User: My target is the type VII secretion system protein YukD from Paenibacillus: MNYTVVTVIAMPSGKEFDLELPSDLPLQQLSPALLASVGDEIPEEAEPALRLSVSEYGLSWSDIDPGLTLQEAGVVDGMFMRVERV

My starting binder is a nanobody: EVQLVESGGGLVQAGDSLRLSCTASGRTSSSYSMAWFRQAPGKEREFVSVIRSSDGRTDYADSVRGRFSISADSAKNTVYLQMNSLKPEDTAVYYCAVILIFIRGTGPRPFVVDHWGQGTQVTVSS

This is the structural model for those sequences.
């Protein structure tokens, strides 16, 4: 299992967290752990619906399908990802 | 779902060695990073050691560095903790864990654990 280093920005608060995330699991499968990493609450076992967007330099953002892995979405070390519960 | 089965705990004397094993089974996509934690009576659970699945790099808590050694047999989905020069301070329940996310920085929680084992007791008498 490979890990990718990503700065995760929790929306709407804007708080930033430096995480190493599994690059070959679907992001939707990671959704409870992503929320636990950036918040005080641990979600129930359900896969919370997330809006995810990524940016190489924090200037231009592209939404990504949570059904993709980071590898499939082309996310590499040092990129940014916004995470928002919908 | 991942299931973790620990073994190898017991009662030993100071200076002795023990080897713990933890086997992961269940429906996981690939091997994860595996770690050992421990919890002494009246204390919070603390990190002991981790082995990264990506490159086999290891890390240790300062209190065990040089005495404990973590290794893995990926073909068997098993991680081992070799504990040498045991001290009474090492007395604890030792937990195997699957690490899902590493959290960088100085926060109180450096990992998100995906699964915990039930633990195995290690008791080191003087």
């Amino acid at each position: 299992m490979n890990y990718t280093v990503v700065t995760v920005i929790a929306m709407p608060s804007g708080k930033e967290f430096d995480l190493e995330l599994p690059s070959d699991l679907p992001l939707q499968q990671l959704s409870p752990a992503l929320l636990a990493s950036v918040g005080d609450e641990i979600p129930e076992e359900a896969e919370p619906a997330l809006r995810l967007s990524v940016s190489e330099y924090g200037l231009s953002w592209s939404d990504i399908d949570p059904g993709l892995t980071l590898q499939e979405a082309g996310v590499v070390d040092g990129m940014f990802m916004r995470v928002e519960r919908v | 779902e991942v299931q973790l089965v620990e073994s190898g705990g017991g009662l030993v004397q100071a200076g002795d060695s023990l080897r713990l094993s933890c086997t992961a089974s269940g429906r996981t996509s690939s091997s994860y990073s595996m770690a050992w934690f421990r919890q002494a009576p009246g204390k919070e659970r603390e990190f002991v050691s981790v082995i990264r699945s990506s490159d086999g790099r290891t890390d240790y808590a300062d209190s065990v560095r040089g005495r404990f050694s973590i290794s893995a047999d990926s073909a068997k989905n098993t991680v081992y903790l070799q504990m040498n020069s045991l001290k009474p301070e090492d007395t604890a329940v030792y937990y195997c864990a699957v690490i899902l996310i590493f959290i960088r920085g100085t926060g109180p929680r450096p990992f998100v654990v995906d699964h915990w084992g039930q633990g195995t007791q290690v008791t080191v008498s003087s």

Where do they meet?

Expert: Numbering sequentially along each chain, the site spans target strand residues Y3, V5 and D18 to P22, helix residues L30, A33, L34 and S37, and loop residues M1, N2 and L25. The binder's CDR3 loop pairs with a strand and lies against the helical surface, while CDR1 and CDR2 reach the target's N-terminus. All structures and binding outcomes here are predictions, untested by experiment.

User: Binder F102 packs against target Y3 and E20 and pairs backbones with E20. Could F102K cost some predicted grip?

Expert: Yes, the predicted grip loosens greatly, and no reliable pose emerges. A flexible, charged lysine probably cannot replace the ring's packing, even beside an acidic residue.

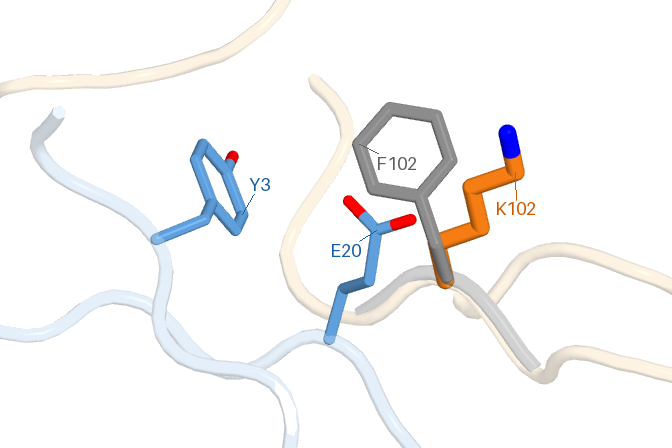
F102K beside target Y3 and E20, with the old side chain gray, the new one orange and target residues blue. Each close-up shows one of several predicted models, with close polar atoms joined by dashes; the text follows the consensus of the predictions, so the two can differ.

User: Binder S53 hydrogen-bonds to target M1's backbone. Does S53G, with F102Y at that ring position, retain less predicted affinity than the start?

Expert: Yes, it is predicted to retain less. The pose is uncertain. Glycine lacks serine's bonding hydroxyl, but this design cannot separate the substitutions.

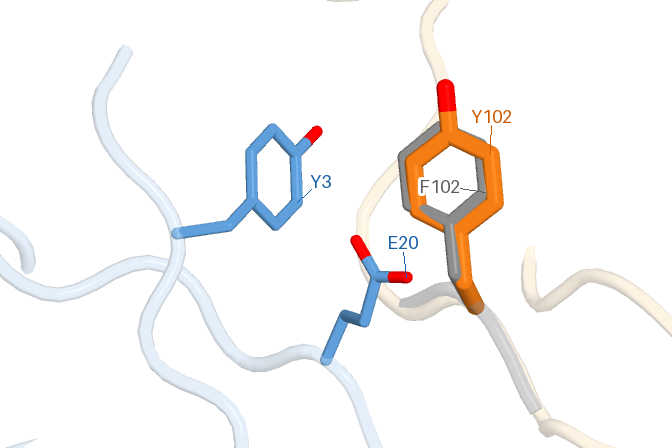
F102Y beside target Y3 and E20.

User: Binder S33 only grazes target Y3. Is S33W expected to bind less well?

Expert: Yes, far less well in the prediction, with no dependable placement. Tryptophan may be too bulky for the space.

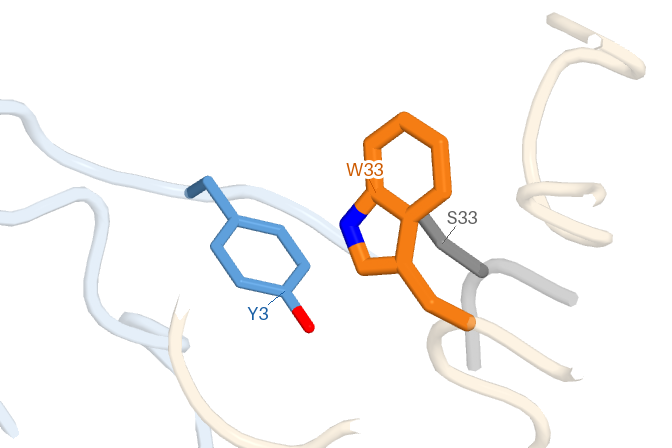
S33W beside target Y3.

User: Binder R104 contacts target V5, D18 and E20, pairing backbones with D18 and forming a salt bridge with E20. How does predicted affinity change with R104L plus S33D?

Expert: Predicted affinity rises, making this the best design so far, and both substitutions carry forward. L104 gives up the salt bridge and target V5 but keeps the other contacts. D33 brushes target M1 and Y3, and binder L100 gains a backbone hydrogen bond to Y3. That salt bridge seems dispensable, though neither substitution can take sole credit.

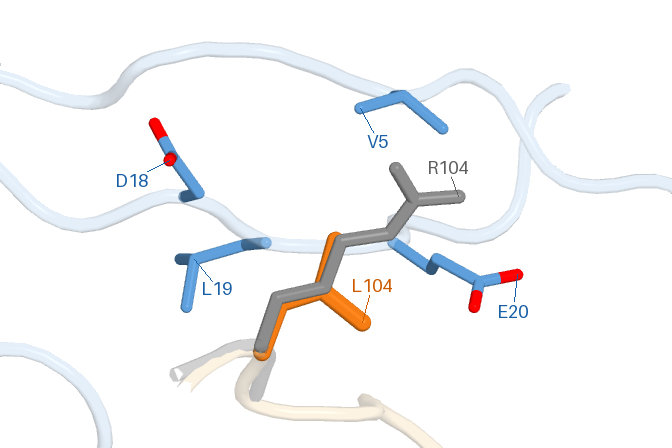
R104L with target V5, D18, L19 and E20.

User: Besides that bond, binder L100 packs against target P22, L30 and A33. Good or bad for predicted binding: L100S?

Expert: Very bad, by the prediction. No convincing pose remains, probably because small, polar serine leaves this hydrophobic patch unfilled.

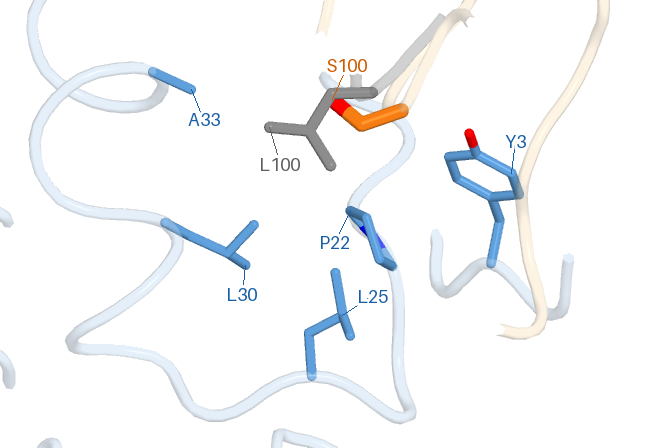
L100S laid onto the earlier pose, with target Y3, P22, L30 and A33.

User: Binder R52 forms a salt bridge with target E20, and binder L104 lies along D18 and E20. Is modelled binding tighter or looser with R52I and L104I?

Expert: Modelled binding is much looser than for the best design so far, and the pose is unresolved. The lost charge, isoleucine's branching near the paired backbone, or both could be responsible.

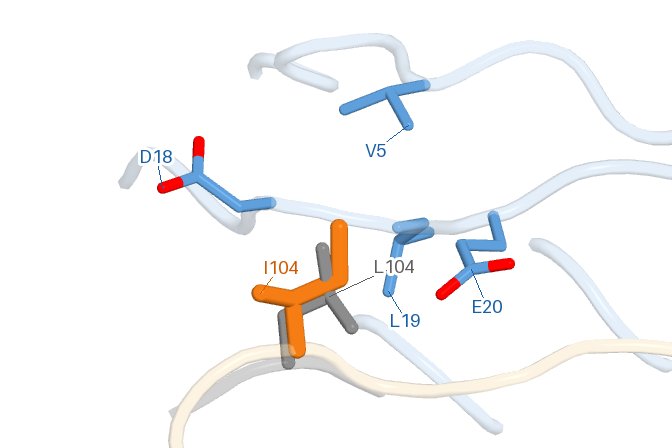
L104I with target V5, D18, L19 and E20.

User: Binder S31 pairs backbones with target M1, and binder I101 nestles among target L19, L21, A33 and L34. Could S31I with I101E cost predicted grip?

Expert: Yes, the predicted grip loosens sharply, leaving no trustworthy pose. Burying a charge among hydrophobic residues is the likely problem, although S31I may contribute.

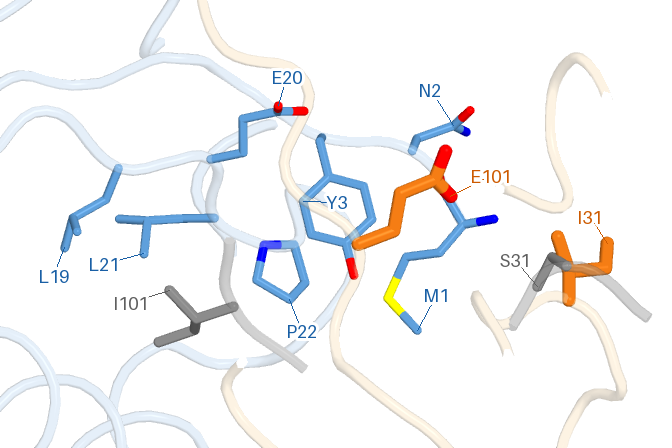
I101E and S31I laid onto the earlier pose, with target M1, L19 and L21.

User: Binder P110, in CDR3, has no lasting target contact. Does P110E retain less predicted affinity?

Expert: No, it is predicted to hold more, and P110E carries forward. E110 makes no lasting contact either. Binder L104 gains packing against target L19, while binder R109 loses a hydrogen bond to target A36's backbone. The loop may settle differently, but the contacts do not clearly explain the gain.

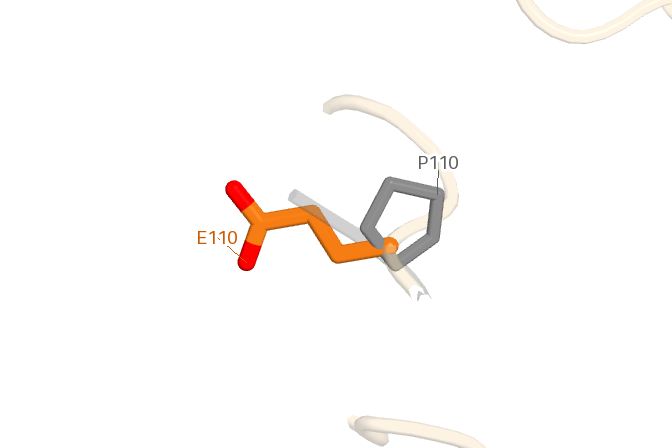
P110E, with no target residue close enough to draw.

User: What about S31L with L100V, changing the binder residues at target M1 and the P22, L30 and A33 patch? Is that expected to bind less well?

Expert: Yes, predicted binding is weaker. L31 loses the backbone bond and merely skims target M1, while V100 keeps only target P22. Valine seems too short to span the patch, though either loss could matter.

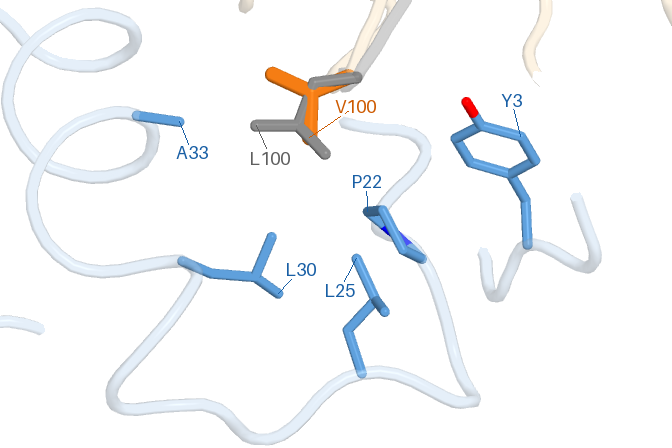
L100V with target Y3, P22, L30 and A33.

User: Binder I99's backbone hydrogen-bonds to target Y3, which binder F102 also touches. How does predicted affinity respond to I99W with F102V?

Expert: Predicted affinity falls steeply, and the binder has no clear placement. Tryptophan may crowd the site, while valine removes the ring's broad packing surface.

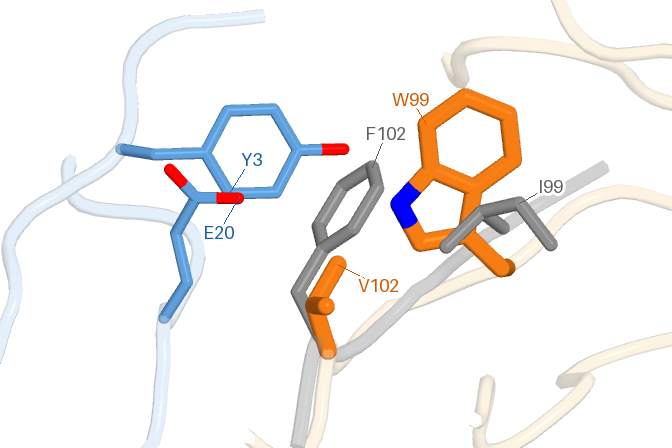
F102V and I99W beside target Y3 and E20.

User: Good or bad for predicted binding: L100Y at the target's P22 patch, with F102V beside its Y3 and E20?

Expert: The prediction is very bad. The pose shifts: Y100 meets target L25 and hydrogen-bonds to Q29, while V102 keeps only target Y3. New contacts form at the target's N-terminus, but binder S53 and I99 lose their hydrogen bonds, and binder I101 leaves target L19. The new contacts apparently cannot compensate.

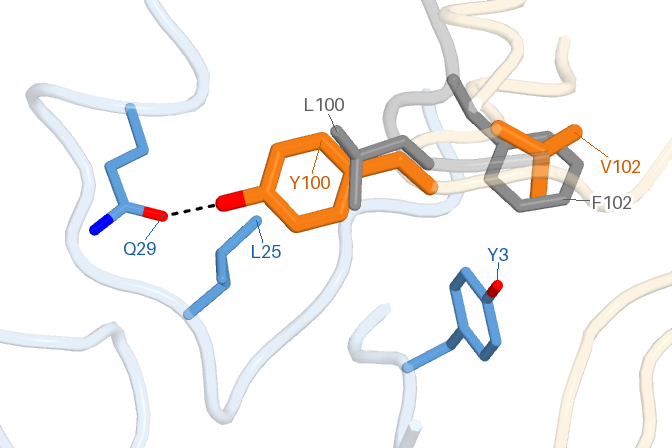
L100Y and F102V with target Y3, L25 and Q29, the old binder laid onto the new pose.

User: Binder I103 rests against target L19. Does I103Y make modelled binding tighter or looser?

Expert: Looser, in the model. Y103 keeps target L19 and adds packing against S37 and a hydrogen bond to its backbone. Binder Y32 and L104 also gain contacts, but binder L100 loses target A33. The larger ring may nudge the loop out of its best fit.

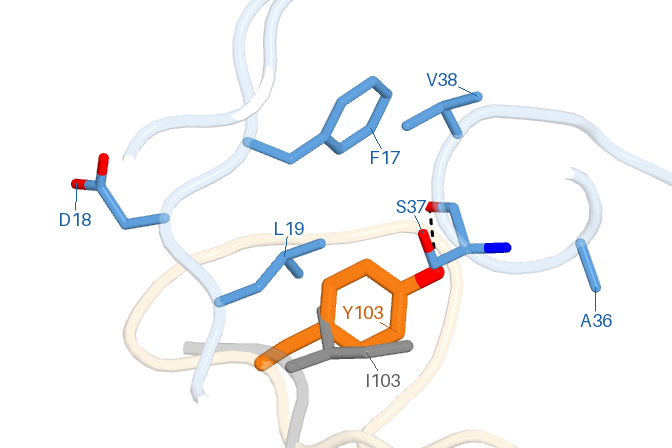
I103Y with target D18, L19, A36 and S37.

User: Could I103M, at that same contact with target L19, cost predicted grip?

Expert: Yes, the predicted grip loosens. M103 touches target L19 and S37, so lost contacts do not explain it. Compact, branched isoleucine may support the strand's shape better than methionine or tyrosine.

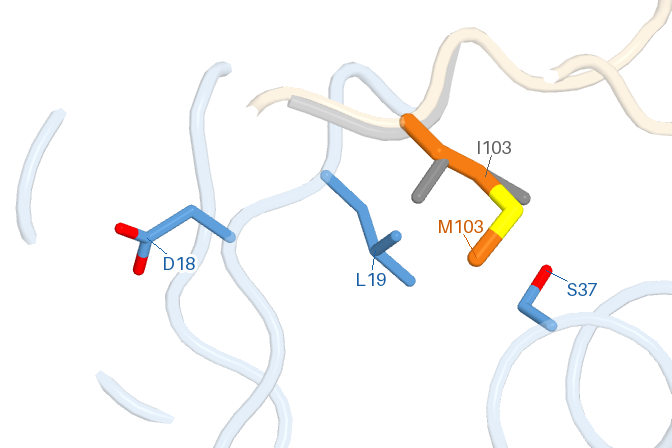
I103M with target D18, L19 and S37.

User: Binder S31 and I99 bond through their backbones to target M1 and Y3, respectively. Does S31F with I99V retain less predicted affinity?

Expert: Yes, it is predicted to retain less. Both bonds give way to glancing contact. This suggests that side chains help position the backbone, though the substitutions' separate effects are unknown.

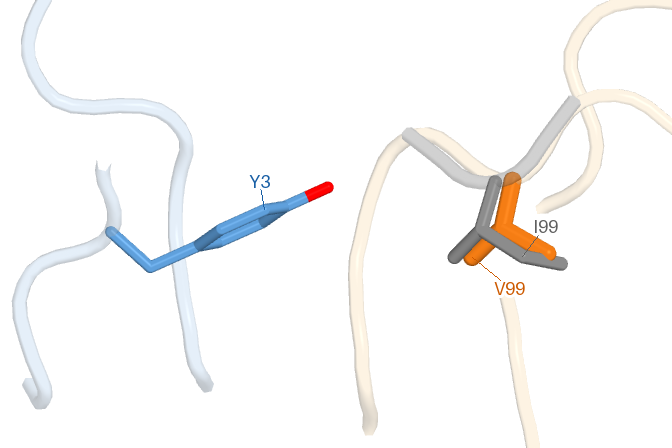
I99V beside target Y3.

User: Binder V112 sits against target A33 and S37. Is V112K expected to bind less well?

Expert: Yes, predicted binding is far weaker. K112 lies against target A36 and S37. Binder Y32 gains target M1, but binder L100 and I101 lose target A33 and L34, respectively. The long, charged side chain probably disturbs its neighbors' packing against the helix.

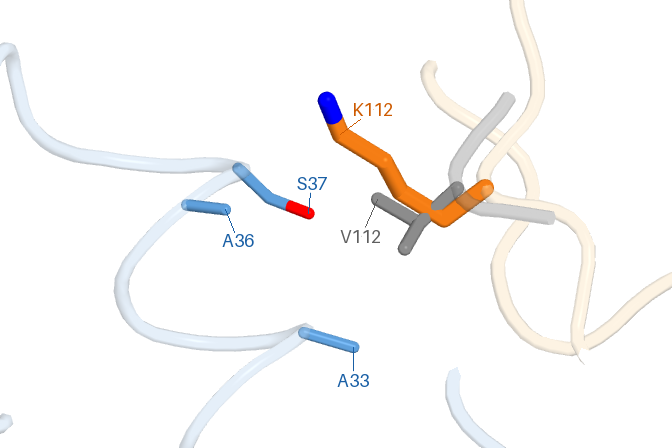
V112K with target A33, A36 and S37.

User: How does predicted affinity change with S53L, which replaces the serine bonded to target M1's backbone?

Expert: Predicted affinity falls. L53 makes no consistent contact, and binder L100 loses target A33. Leucine has no hydroxyl, so it likely releases a small polar anchor.

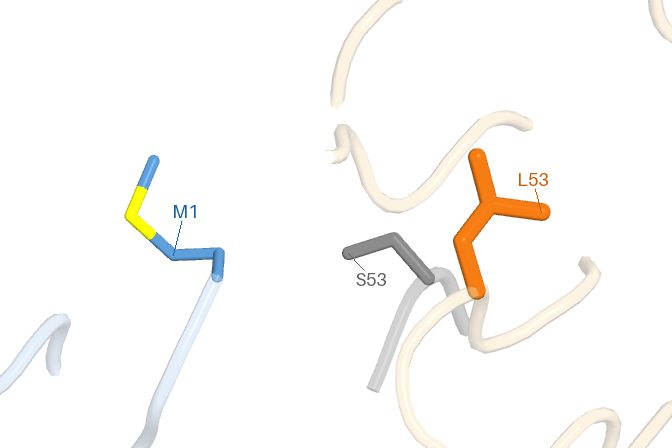
S53L beside target M1.

User: Good or bad for predicted binding: L100Y alone, replacing the leucine against target P22, L30 and A33?

Expert: Very bad in the model, with no settled pose. Tyrosine is probably too large for a patch that serine and valine appear to underfill.

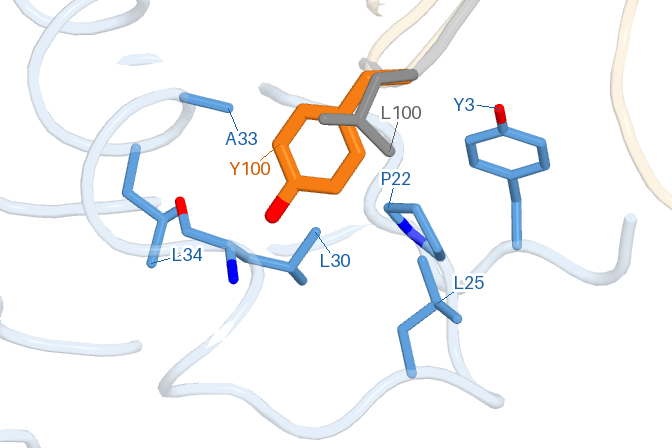
L100Y laid onto the earlier pose, with target P22, L30, A33 and L34.

User: Is modelled binding tighter or looser with F102Y alone, at the ring touching target Y3 and E20?

Expert: Modelled binding is tighter, so F102Y joins the best design so far. Y102 keeps the same packing and backbone bond, and binder Y32 gains contact with target M1. Unlike lysine or valine, tyrosine preserves the ring, though no contact explains a benefit from its hydroxyl. This points to S53G as the liability in the earlier pair, although that design also differs elsewhere.

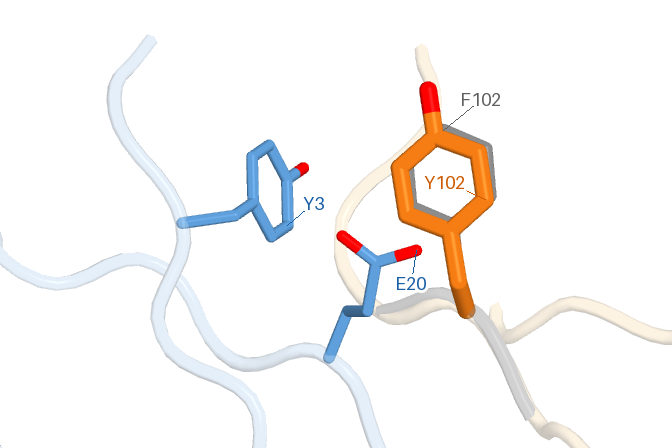
F102Y beside target Y3 and E20.

User: Could R52A, replacing the arginine bridged to target E20, cost predicted grip?

Expert: Yes, the predicted grip loosens. A52 has no stable target contact, and binder I101 loses target S37. The salt bridge appears useful, which also fits the design containing R52I.

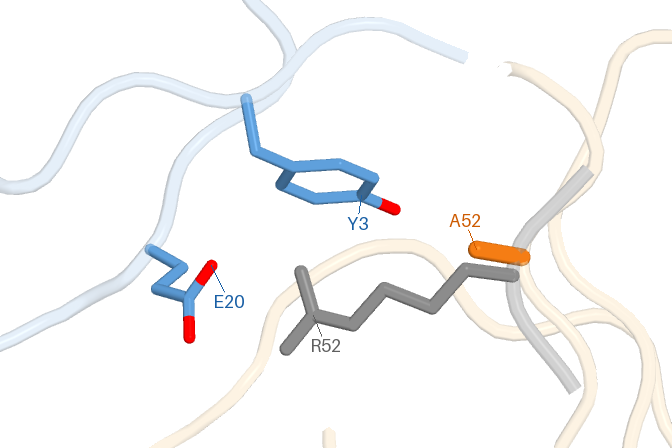
R52A beside target Y3 and E20.

User: Which design is best overall?

Expert: The one carrying S33D, F102Y, R104L and P110E. Its interface is confidently modelled, and it is predicted to bind far better than the start.

Its sequence is: EVQLVESGGGLVQAGDSLRLSCTASGRTSSSYDMAWFRQAPGKEREFVSVIRSSDGRTDYADSVRGRFSISADSAKNTVYLQMNSLKPEDTAVYYCAVILIYILGTGPREFVVDHWGQGTQVTVSS

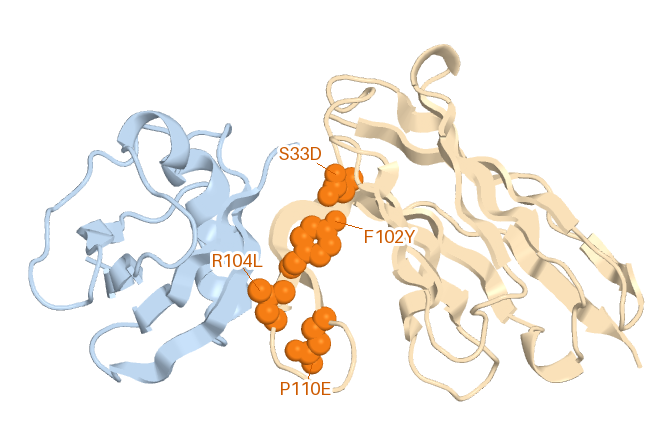
The final complex, with the target pale blue, the binder pale orange and side chains that differ from the start as orange spheres.

User: What does this target want from a binder?

Expert: The predictions favor a closely fitted, largely hydrophobic CDR3 whose backbone bonds to target Y3, D18 and E20. On the binder, that means leucine at 100 for the target's P22 patch, isoleucine at 101 between strand and helix, an aromatic ring at 102, preferably tyrosine, and branched aliphatic residues at 99, 103 and 112. Leucine at 104 is favored together with aspartate at 33, and glutamate at 110 helps without steady contact.

Around that core, they favor binder R52 for its salt bridge to target E20, and serines at 31 and 53 for bonds to target M1, although 31 is never changed alone. They disfavor charges in the hydrophobic core, great bulk at 33, and shrinking or enlarging binder L100. Extra contacts, such as those from larger residues at 103, do not by themselves improve predicted binding.